A binder for this site on the ATP synthase epsilon chain from Actinomycetota had to solve a mixed chemical problem. The surface, built largely of strands, placed nonpolar side chains beside acidic ones, so that burying the former risked depriving the latter of water without offering a polar partner. All structures and binding effects described here were predicted by computation, and none was measured.

Target sequence: MAAAPMHIEVVSAESHVLSADVTEVYARSVEGEIGILAGHQPAVIALDIAPVRVVLADGTSQRIAVHRGTLFVDQEGQVILLADIAELESEIDPERARKKRADLEQRLEQGEDELLRASLAKQNVRLQVVDDAPTADA

Starting sequence of the 89-residue minibinder: PSEANRRLIEDLQEILKVLEDPGETRKKVAAFVERFENDPSLSEELREGVQRIKRIQDAMDKVPAGLGIVPFTDVLMKGIEFLIDQARN

Modelled complex:
């Protein structure tokens, strides 16, 4: 049985990112990949640093780079994603992200550092979101 | 900072003190938004920040009673801290 369509609100500490009717939400939780469809039981889900992909009611997709997110789903199909940072793919500068990644990788060759690893993970998720087609050689 | 910016910072600091109490947080955020959302002495950037705090609280209000909201409270805290920093600079 098809359930009512869902609605997602994506809000970060610094911006309101997206408000849209959606049919599917895909994310990576700290426990693995998760897909949310209409009828999903209520839950509060801690997200990993990973792309979130939403399928809009018209069938198109949008991808969002999410850092330290938490997702709530209610029984009425309301989906709420609150994150420290959430960036639409159109808002990401891939050249800047590549330069930051290269710098961080070089610095990590000097020694392990948890803060540098967290910063690198952020650049990797930005690049995962924007790199669906060849944009530039490394 | 201006007198309005100092009052805004003080209100935001009071919210930070009660974050572990969702009922008090909701009350103080509502009062904060009512006081500042239309204050002409605030910059547009700061008024946008006031509206963002409102949107975070509105999202938290949609979470049914009995589900944990602690991770959402962390985003509210960070949004408040970001706005305080904007008001100081």
């Amino acid at each position: 049985m098809a359930a009512a369509p869902m609605h997602i609100e994506v809000v970060s500490a610094e911006s309101h990112v997206l408000s849209a009717d959606v049919t599917e939400v895909y994310a990576r939780s700290v426990e693995g990949e998760i897909g949310i469809l209409a009828g999903h039981q209520p839950a509060v889900i801690a997200l990993d640093i990973a792309p979130v992909r939403v399928v809009l009611a018209d069938g198109t997709s949008q991808r969002i780079a999410v850092h330290r997110g938490t997702l709530f789903v209610d029984q009425e199909g309301q989906v709420i994603l609150l994150a420290d940072i959430a960036e639409l793919e159109s808002e990401i500068d891939p050249e800047r992200a590549r330069k930051k990644r290269a710098d961080l990788e070089q610095r990590l060759e000097q020694g392990e550092d948890e803060l540098l690893r967290a910063s690198l993970a952020k650049q990797n998720v930005r690049l995962q979101v924007v790199d669906d087609a060849p944009t530039a050689d490394a | 900072p201006s007198e309005a910016n100092r009052r805004l910072i003080e209100d935001l600091q009071e919210i930070l003190k009660v974050l572990e109490d969702p009922g008090e947080t909701r009350k103080k955020v509502a009062a904060f938004v009512e006081r500042f959302e239309n204050d002409p002495s605030l910059s547009e950037e700061l008024r946008e920040g006031v509206q963002r705090i409102k949107r975070i609280q509105d999202a938290m209000d949609k979470v049914p009673a009995g589900l944990g909201i602690v991770p959402f409270t962390d985003v509210l805290m960070k949004g408040i801290e970001f706005l305080i920093d904007q008001a100081r600079n």

The starting design, the first baseline, engaged the target through its third and fourth helices and the loop between them. Binder Arg52 hydrogen-bonded to the backbone of target Ala13 and Glu14, and binder Lys78 formed a salt bridge with target Asp84. Binder Val63, Pro64, Leu67 and Phe72 gathered around the target's own Phe72. All substitutions below were made in the binder.

## Design 1: positions 52 and 60

Binding was evaluated for R52I/M60D, which was predicted to hurt it. No reliable pose emerged. Isoleucine could not reproduce the side-chain hydrogen bonds of Arg52, while aspartate put a charge where Met60 had grazed target Leu82. Either might have been responsible.

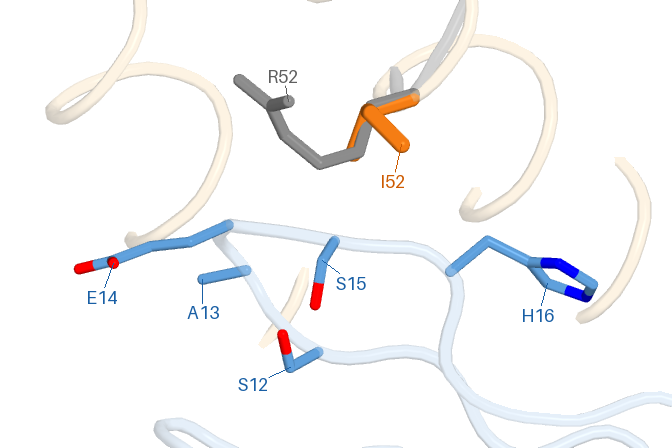
R52I on the baseline pose near target Ala13, Glu14 and Ser15, with the old side chain gray, the new one orange and target residues blue. Each close-up shows one of several predicted models, with close polar atoms joined by dashes; the text goes by what most predictions agree on, which may be fewer bonds.

## Design 2: positions 52 and 55

Against the target, R52Q/R55N was predicted to perform far worse than the baseline, and its placement was uncertain. In the third helix, Arg52 had rested on target Glu14 and Ser15, and Arg55 on target His16. The shorter, neutral amides may have lacked the reach or charge to replace them.

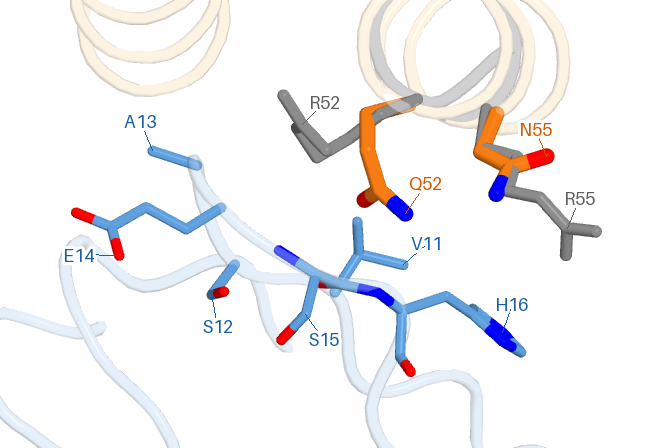
R52Q/R55N on the baseline pose near target Glu14, Ser15 and His16.

## Design 3: positions 72 and 75

The prediction for F72K/V75G was greatly impaired binding, without a dependable pose. Binder Phe72, in the loop, had covered target Thr70, Phe72 and Leu82, and Val75, in the fourth helix, had met target Leu82 and Ala83. Introducing a charge and removing a side chain together probably disrupted this nonpolar packing.

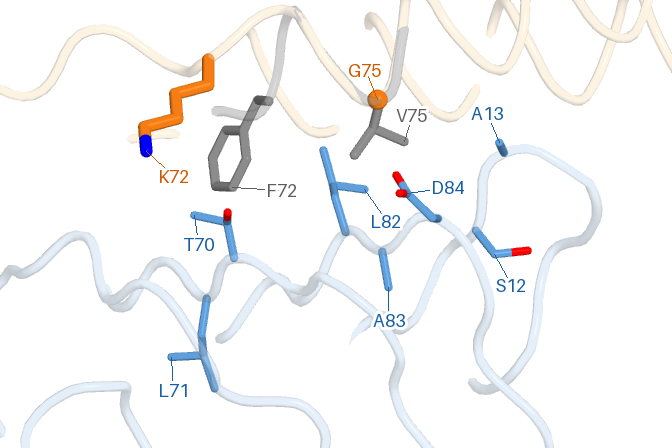
F72K/V75G on the baseline pose near target Thr70, Leu82 and Ala83.

## Design 4: positions 52 and 78

Evaluation of R52A/K78L predicted a large loss of binding and left the pose unresolved. Alanine gave up the hydrogen bonds of Arg52, and leucine the salt bridge to target Asp84. Relieving the like-charge approach of Lys78 to target Arg68 apparently did not compensate.

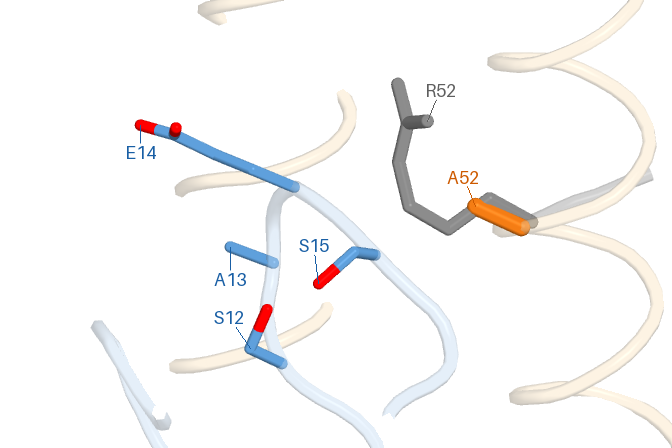
R52A on the baseline pose near target Ala13, Glu14 and Ser15.

## Design 5: position 52

The R52F variant was predicted to perform far better than the baseline, and replaced it. Phe52 exchanged the arginine's hydrogen bonds for packing against target Val11, Ser12, Ala13 and Leu82, plausibly burying nonpolar surface under its ring. The pose shifted, bringing binder Arg55 onto target Val11 and Ile80, and binder Ile56 onto target Leu82. Binder Lys62 left target Ile80, while binder Pro64 and Leu67 left target Phe72.

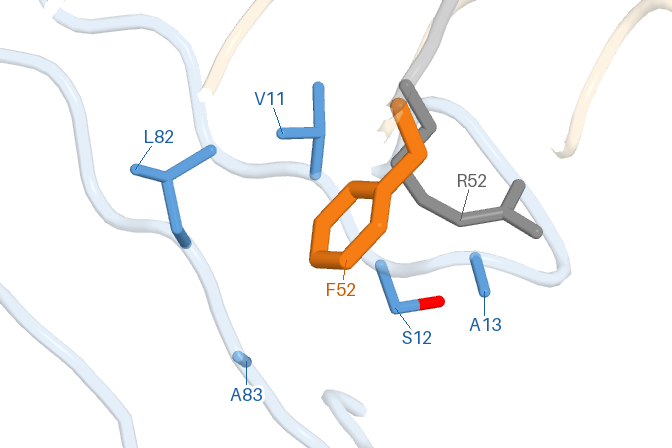
R52F, with the old binder laid onto the new pose, near target Val11, Ala13 and Leu82.

## Design 6: positions 44 and 52

For E44P/F52R, computed binding was impaired. Arg52 recovered its backbone hydrogen bonds, and salt bridges formed from binder Arg55 to target Glu9 and from binder Lys78 to target Asp84. These seemingly did not offset the lost nonpolar packing of Phe52, Arg55 and Ile56. Position 44 made no lasting target contact, although proline could have strained its helix.

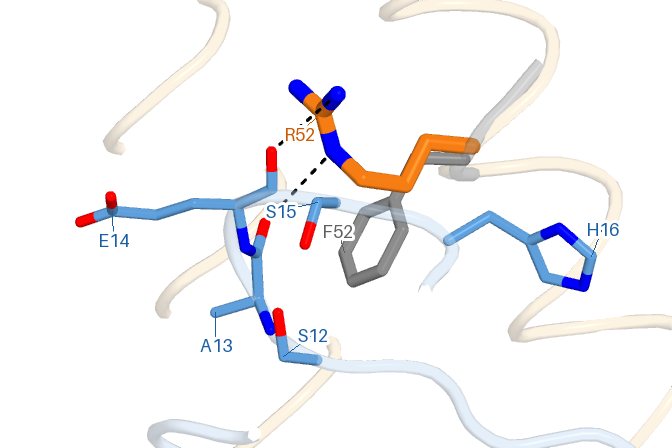
F52R, with the old binder laid onto the new pose, near target Ala13, Glu14 and Ser15.

## Design 7: positions 20 and 52

E20G/F52R was evaluated and predicted to hurt binding severely. Arg52 hydrogen-bonded to target Ala13, and binder Lys78 paired with target Asp84, but the ring's packing disappeared, as did the contacts of binder Arg55 with target Val11 and Ile80. Loop position 20 never engaged the target steadily, so any contribution from glycine was presumably indirect.

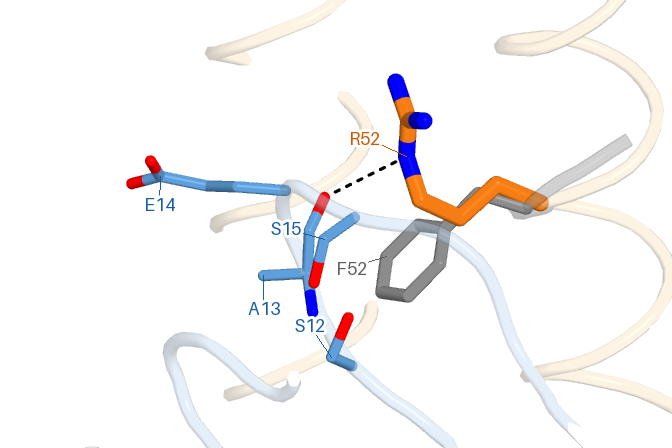
F52R, with the old binder laid onto the new pose, beside target Ser12 through Ser15.

## Design 8: positions 44 and 60

E44P/M60R was expected to perform far worse than the baseline, and could not be placed reliably. Neither third-helix position had held a steady target contact, so contacts offered no explanation. Helix distortion by proline and poor accommodation of a charge at position 60 were both possible.

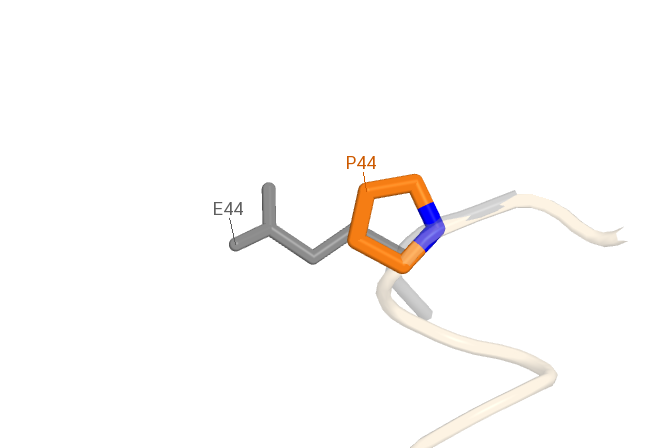
E44P on the baseline pose, with no target residue close enough to be drawn.

## Design 9: position 72

The calculation for F72V indicated greatly impaired binding, with no trustworthy pose. Binder Phe72 had spanned target Val44, Thr70, Phe72 and Leu82. Valine remained hydrophobic but was probably too small to cover this broad patch.

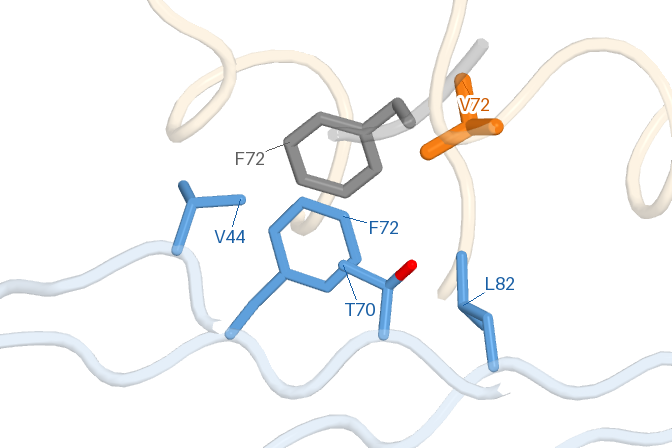
F72V near target Val44, Thr70, Phe72 and Leu82.

## Design 10: position 64

Binding was assessed for P64A, which was predicted to weaken it sharply. Binder Pro64 had lain against target Pro42, and with alanine the pose became uncertain. Loss of that contact or altered backbone geometry may have mattered in this Phe52 background.

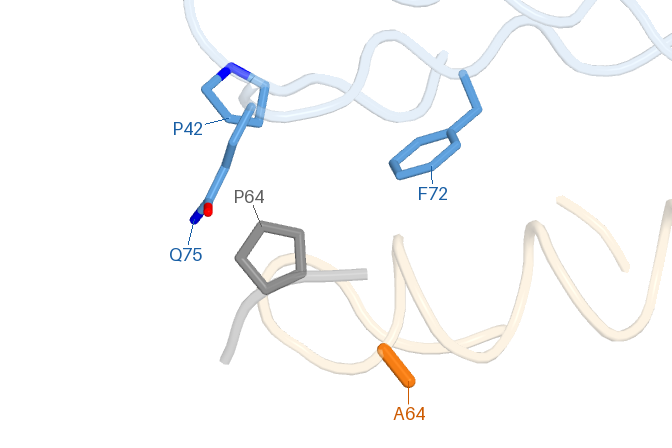
P64A on the baseline pose near target Pro42, Phe72 and Gln75.

## Design 11: position 63

Against the target, V63I was predicted to fare far worse than the baseline. Binder Val63 had fitted against target Val44 and Phe72, whereas isoleucine yielded no convincing pose. The result suggested a close fit with little room for another methylene group.

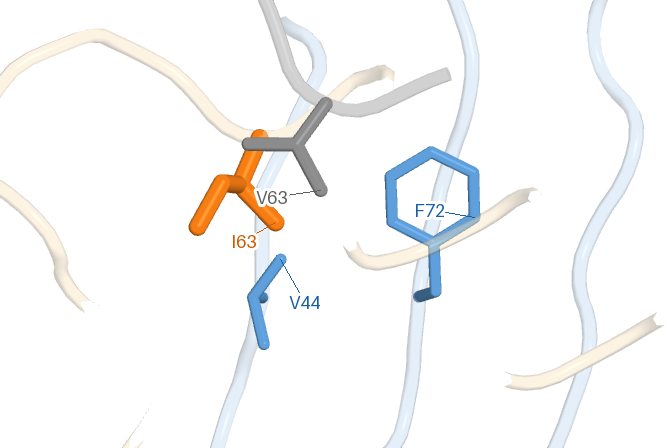
V63I near target Val44 and Phe72.

## Design 12: position 55

For R55E, modelled binding was greatly impaired and the pose ill defined. Binder Arg55 had packed against target Val11 and Ile80. Glutamate offered a shorter aliphatic stem and brought negative charge to an already acidic site, both plausible liabilities.

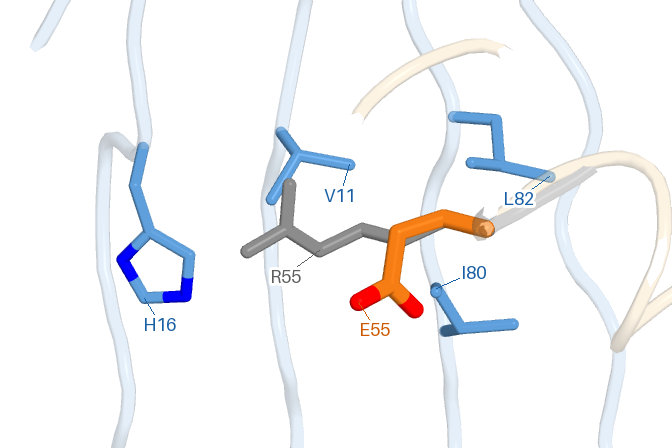
R55E on the baseline pose near target Val11, His16 and Ile80.

## Design 13: position 52

When F52L was evaluated, it was predicted to hurt binding badly, and no reliable pose remained. Leucine apparently could not replace the flat ring against target Val11, Ser12, Ala13 and Leu82, suggesting that this arrangement depended on shape as well as hydrophobicity.

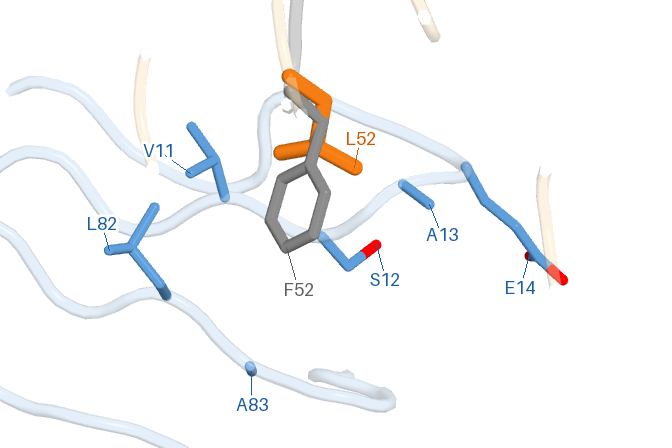
F52L on the baseline pose near target Val11, Ala13 and Leu82.

## Design 14: positions 52 and 64

F52R/P64E was predicted to perform far better than the baseline and was carried forward. The pose shifted, and Arg52 again hydrogen-bonded to target Ala13 and Glu14. Binder Ile56 moved from target Leu82 to Val11, binder Arg55 left target Val11 and Ile80, and binder Lys62 gained packing on target Ile80 and a salt bridge to target Glu9.

Because position 52 had reverted, this design differed from the start only by P64E, which therefore accounted for the gain over that sequence. Yet Glu64 made no steady target contact. Replacing proline may have let the third helix settle differently, although the loss predicted for P64A alongside Phe52 argued against a general benefit of removing it.

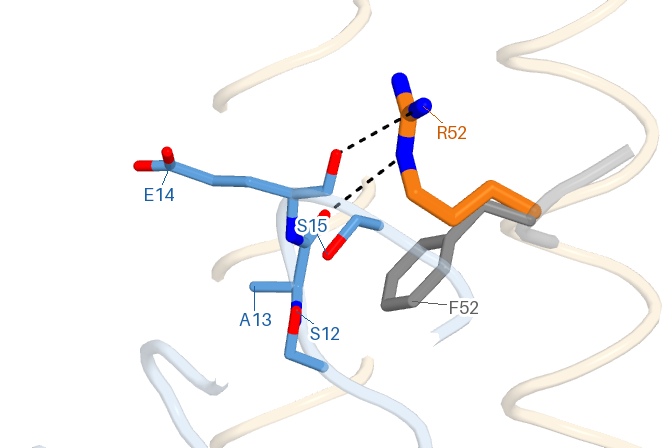
F52R, with the old binder laid onto the new pose, near target Ser12, Ala13, Glu14 and Ser15.

## Design 15: position 67

The prediction for L67Y was greatly impaired binding. Binder Leu67 had packed against target Pro42, Phe72, Val73 and Asp74. Tyrosine traded target Pro42 for Val44 and hydrogen-bonded to the backbone of target Ala43, Val73 and Asp74, while binder Ile69 lost target Phe72. The new bonds may not have repaid the cost of desolvating the hydroxyl and accommodating the ring.

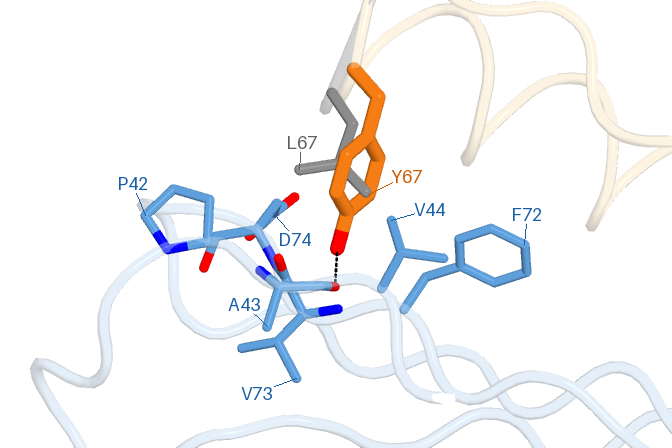
L67Y near target Ala43, Val44, Phe72, Val73 and Asp74.

## Design 16: positions 55 and 69

Binding was evaluated for R55N/I69F, which was predicted to reduce it. Asn55 gave up target His16 and only brushed target Val11 and Val17, while Phe69 failed to keep the loop's isoleucine contact with target Phe72. Binder Pro71 gained target Val44 but lost Leu82, and binder Leu67 and Val75 also shed contacts. Looser packing was the likely cause, though the substitutions could not be separated.

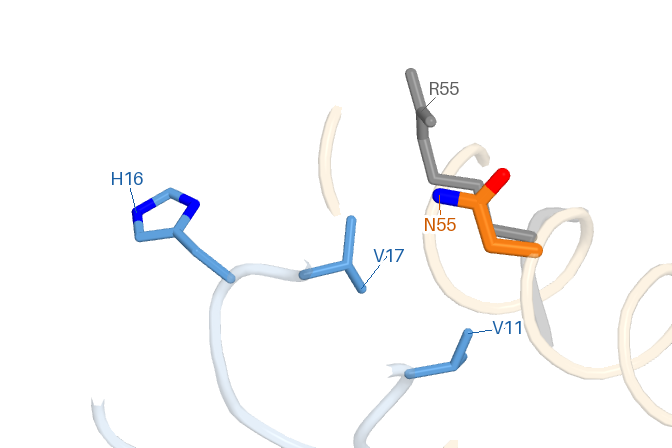
R55N near target Val11, His16 and Val17.

## Design 17: positions 41 and 77

S41E/M77R was predicted to perform on par with the baseline, which was retained. Neither loop position 41 nor fourth-helix position 77 engaged the target steadily before or afterwards, probably explaining their tolerance of charge.

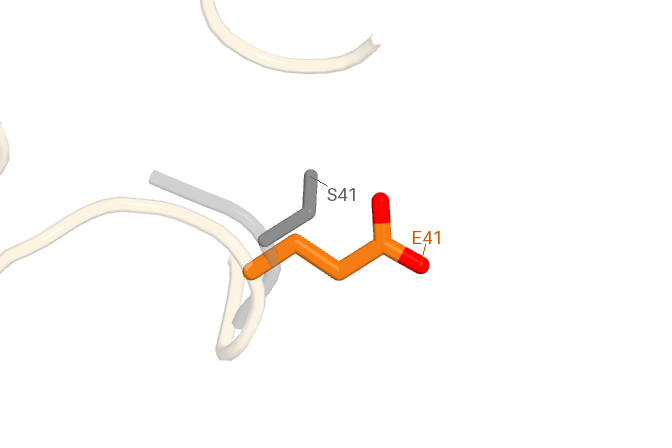
S41E, with no target residue close enough to be drawn.

## Design 18: positions 52 and 82

For R52T/F82H, computed binding was essentially unaltered, and the baseline stood. Thr52 lost the backbone hydrogen bonds but still rested on target Glu14 and Ser15. Binder His82 met target Glu14 as Phe82 had, and binder Ile56 gained target Ala13. The arginine's hydrogen bonds thus appeared dispensable in this combination.

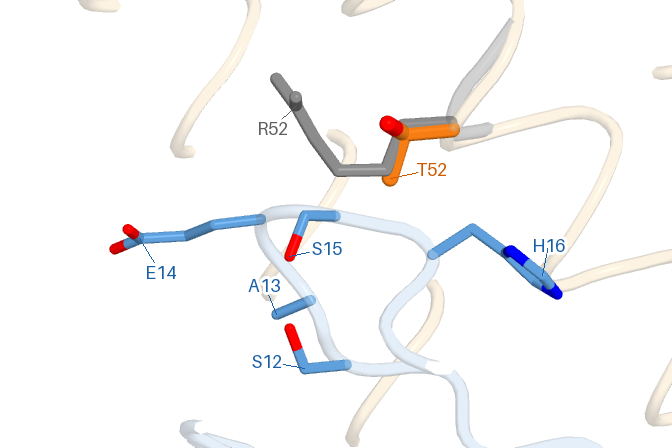
R52T near target Ala13, Glu14 and Ser15.

## Requirements of the site

Design 14, the starting sequence with P64E, was the best overall, with a confidently modelled interface and far better predicted binding than the start.

Final sequence: PSEANRRLIEDLQEILKVLEDPGETRKKVAAFVERFENDPSLSEELREGVQRIKRIQDAMDKVEAGLGIVPFTDVLMKGIEFLIDQARN

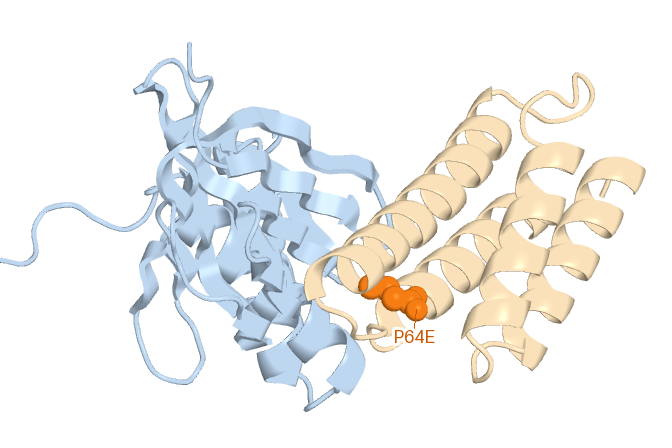
The final complex, with the target pale blue, the binder pale orange and the side chain that differs from the start shown as orange spheres.

The predictions favored closely fitted nonpolar side chains at the centre: binder Val63, Leu67, Ile69 and Pro71 around target Phe72, with binder Ile56 on target Val11 and binder Val75 on target Leu82 and Ala83. At the margins they favored long basic residues, with binder Lys62 and Lys78 pairing with target Glu9 and Asp84, and binder Arg55 resting on target His16. Several of these preferences were inferred from contacts or paired substitutions alone.

Binder positions 52 and 64 were best considered together. Phenylalanine at 52 was favored alongside Pro64, but arginine with Glu64 was predicted to be better still, and threonine sufficed there when accompanied by His82. The predictions disfavored enlarging binder position 63 or 67 and, in the Phe52 background, shrinking binder Phe72 or introducing Leu52, Glu55 or Ala64. Overall, they favored fit to the nonpolar patch over additional hydrogen bonds.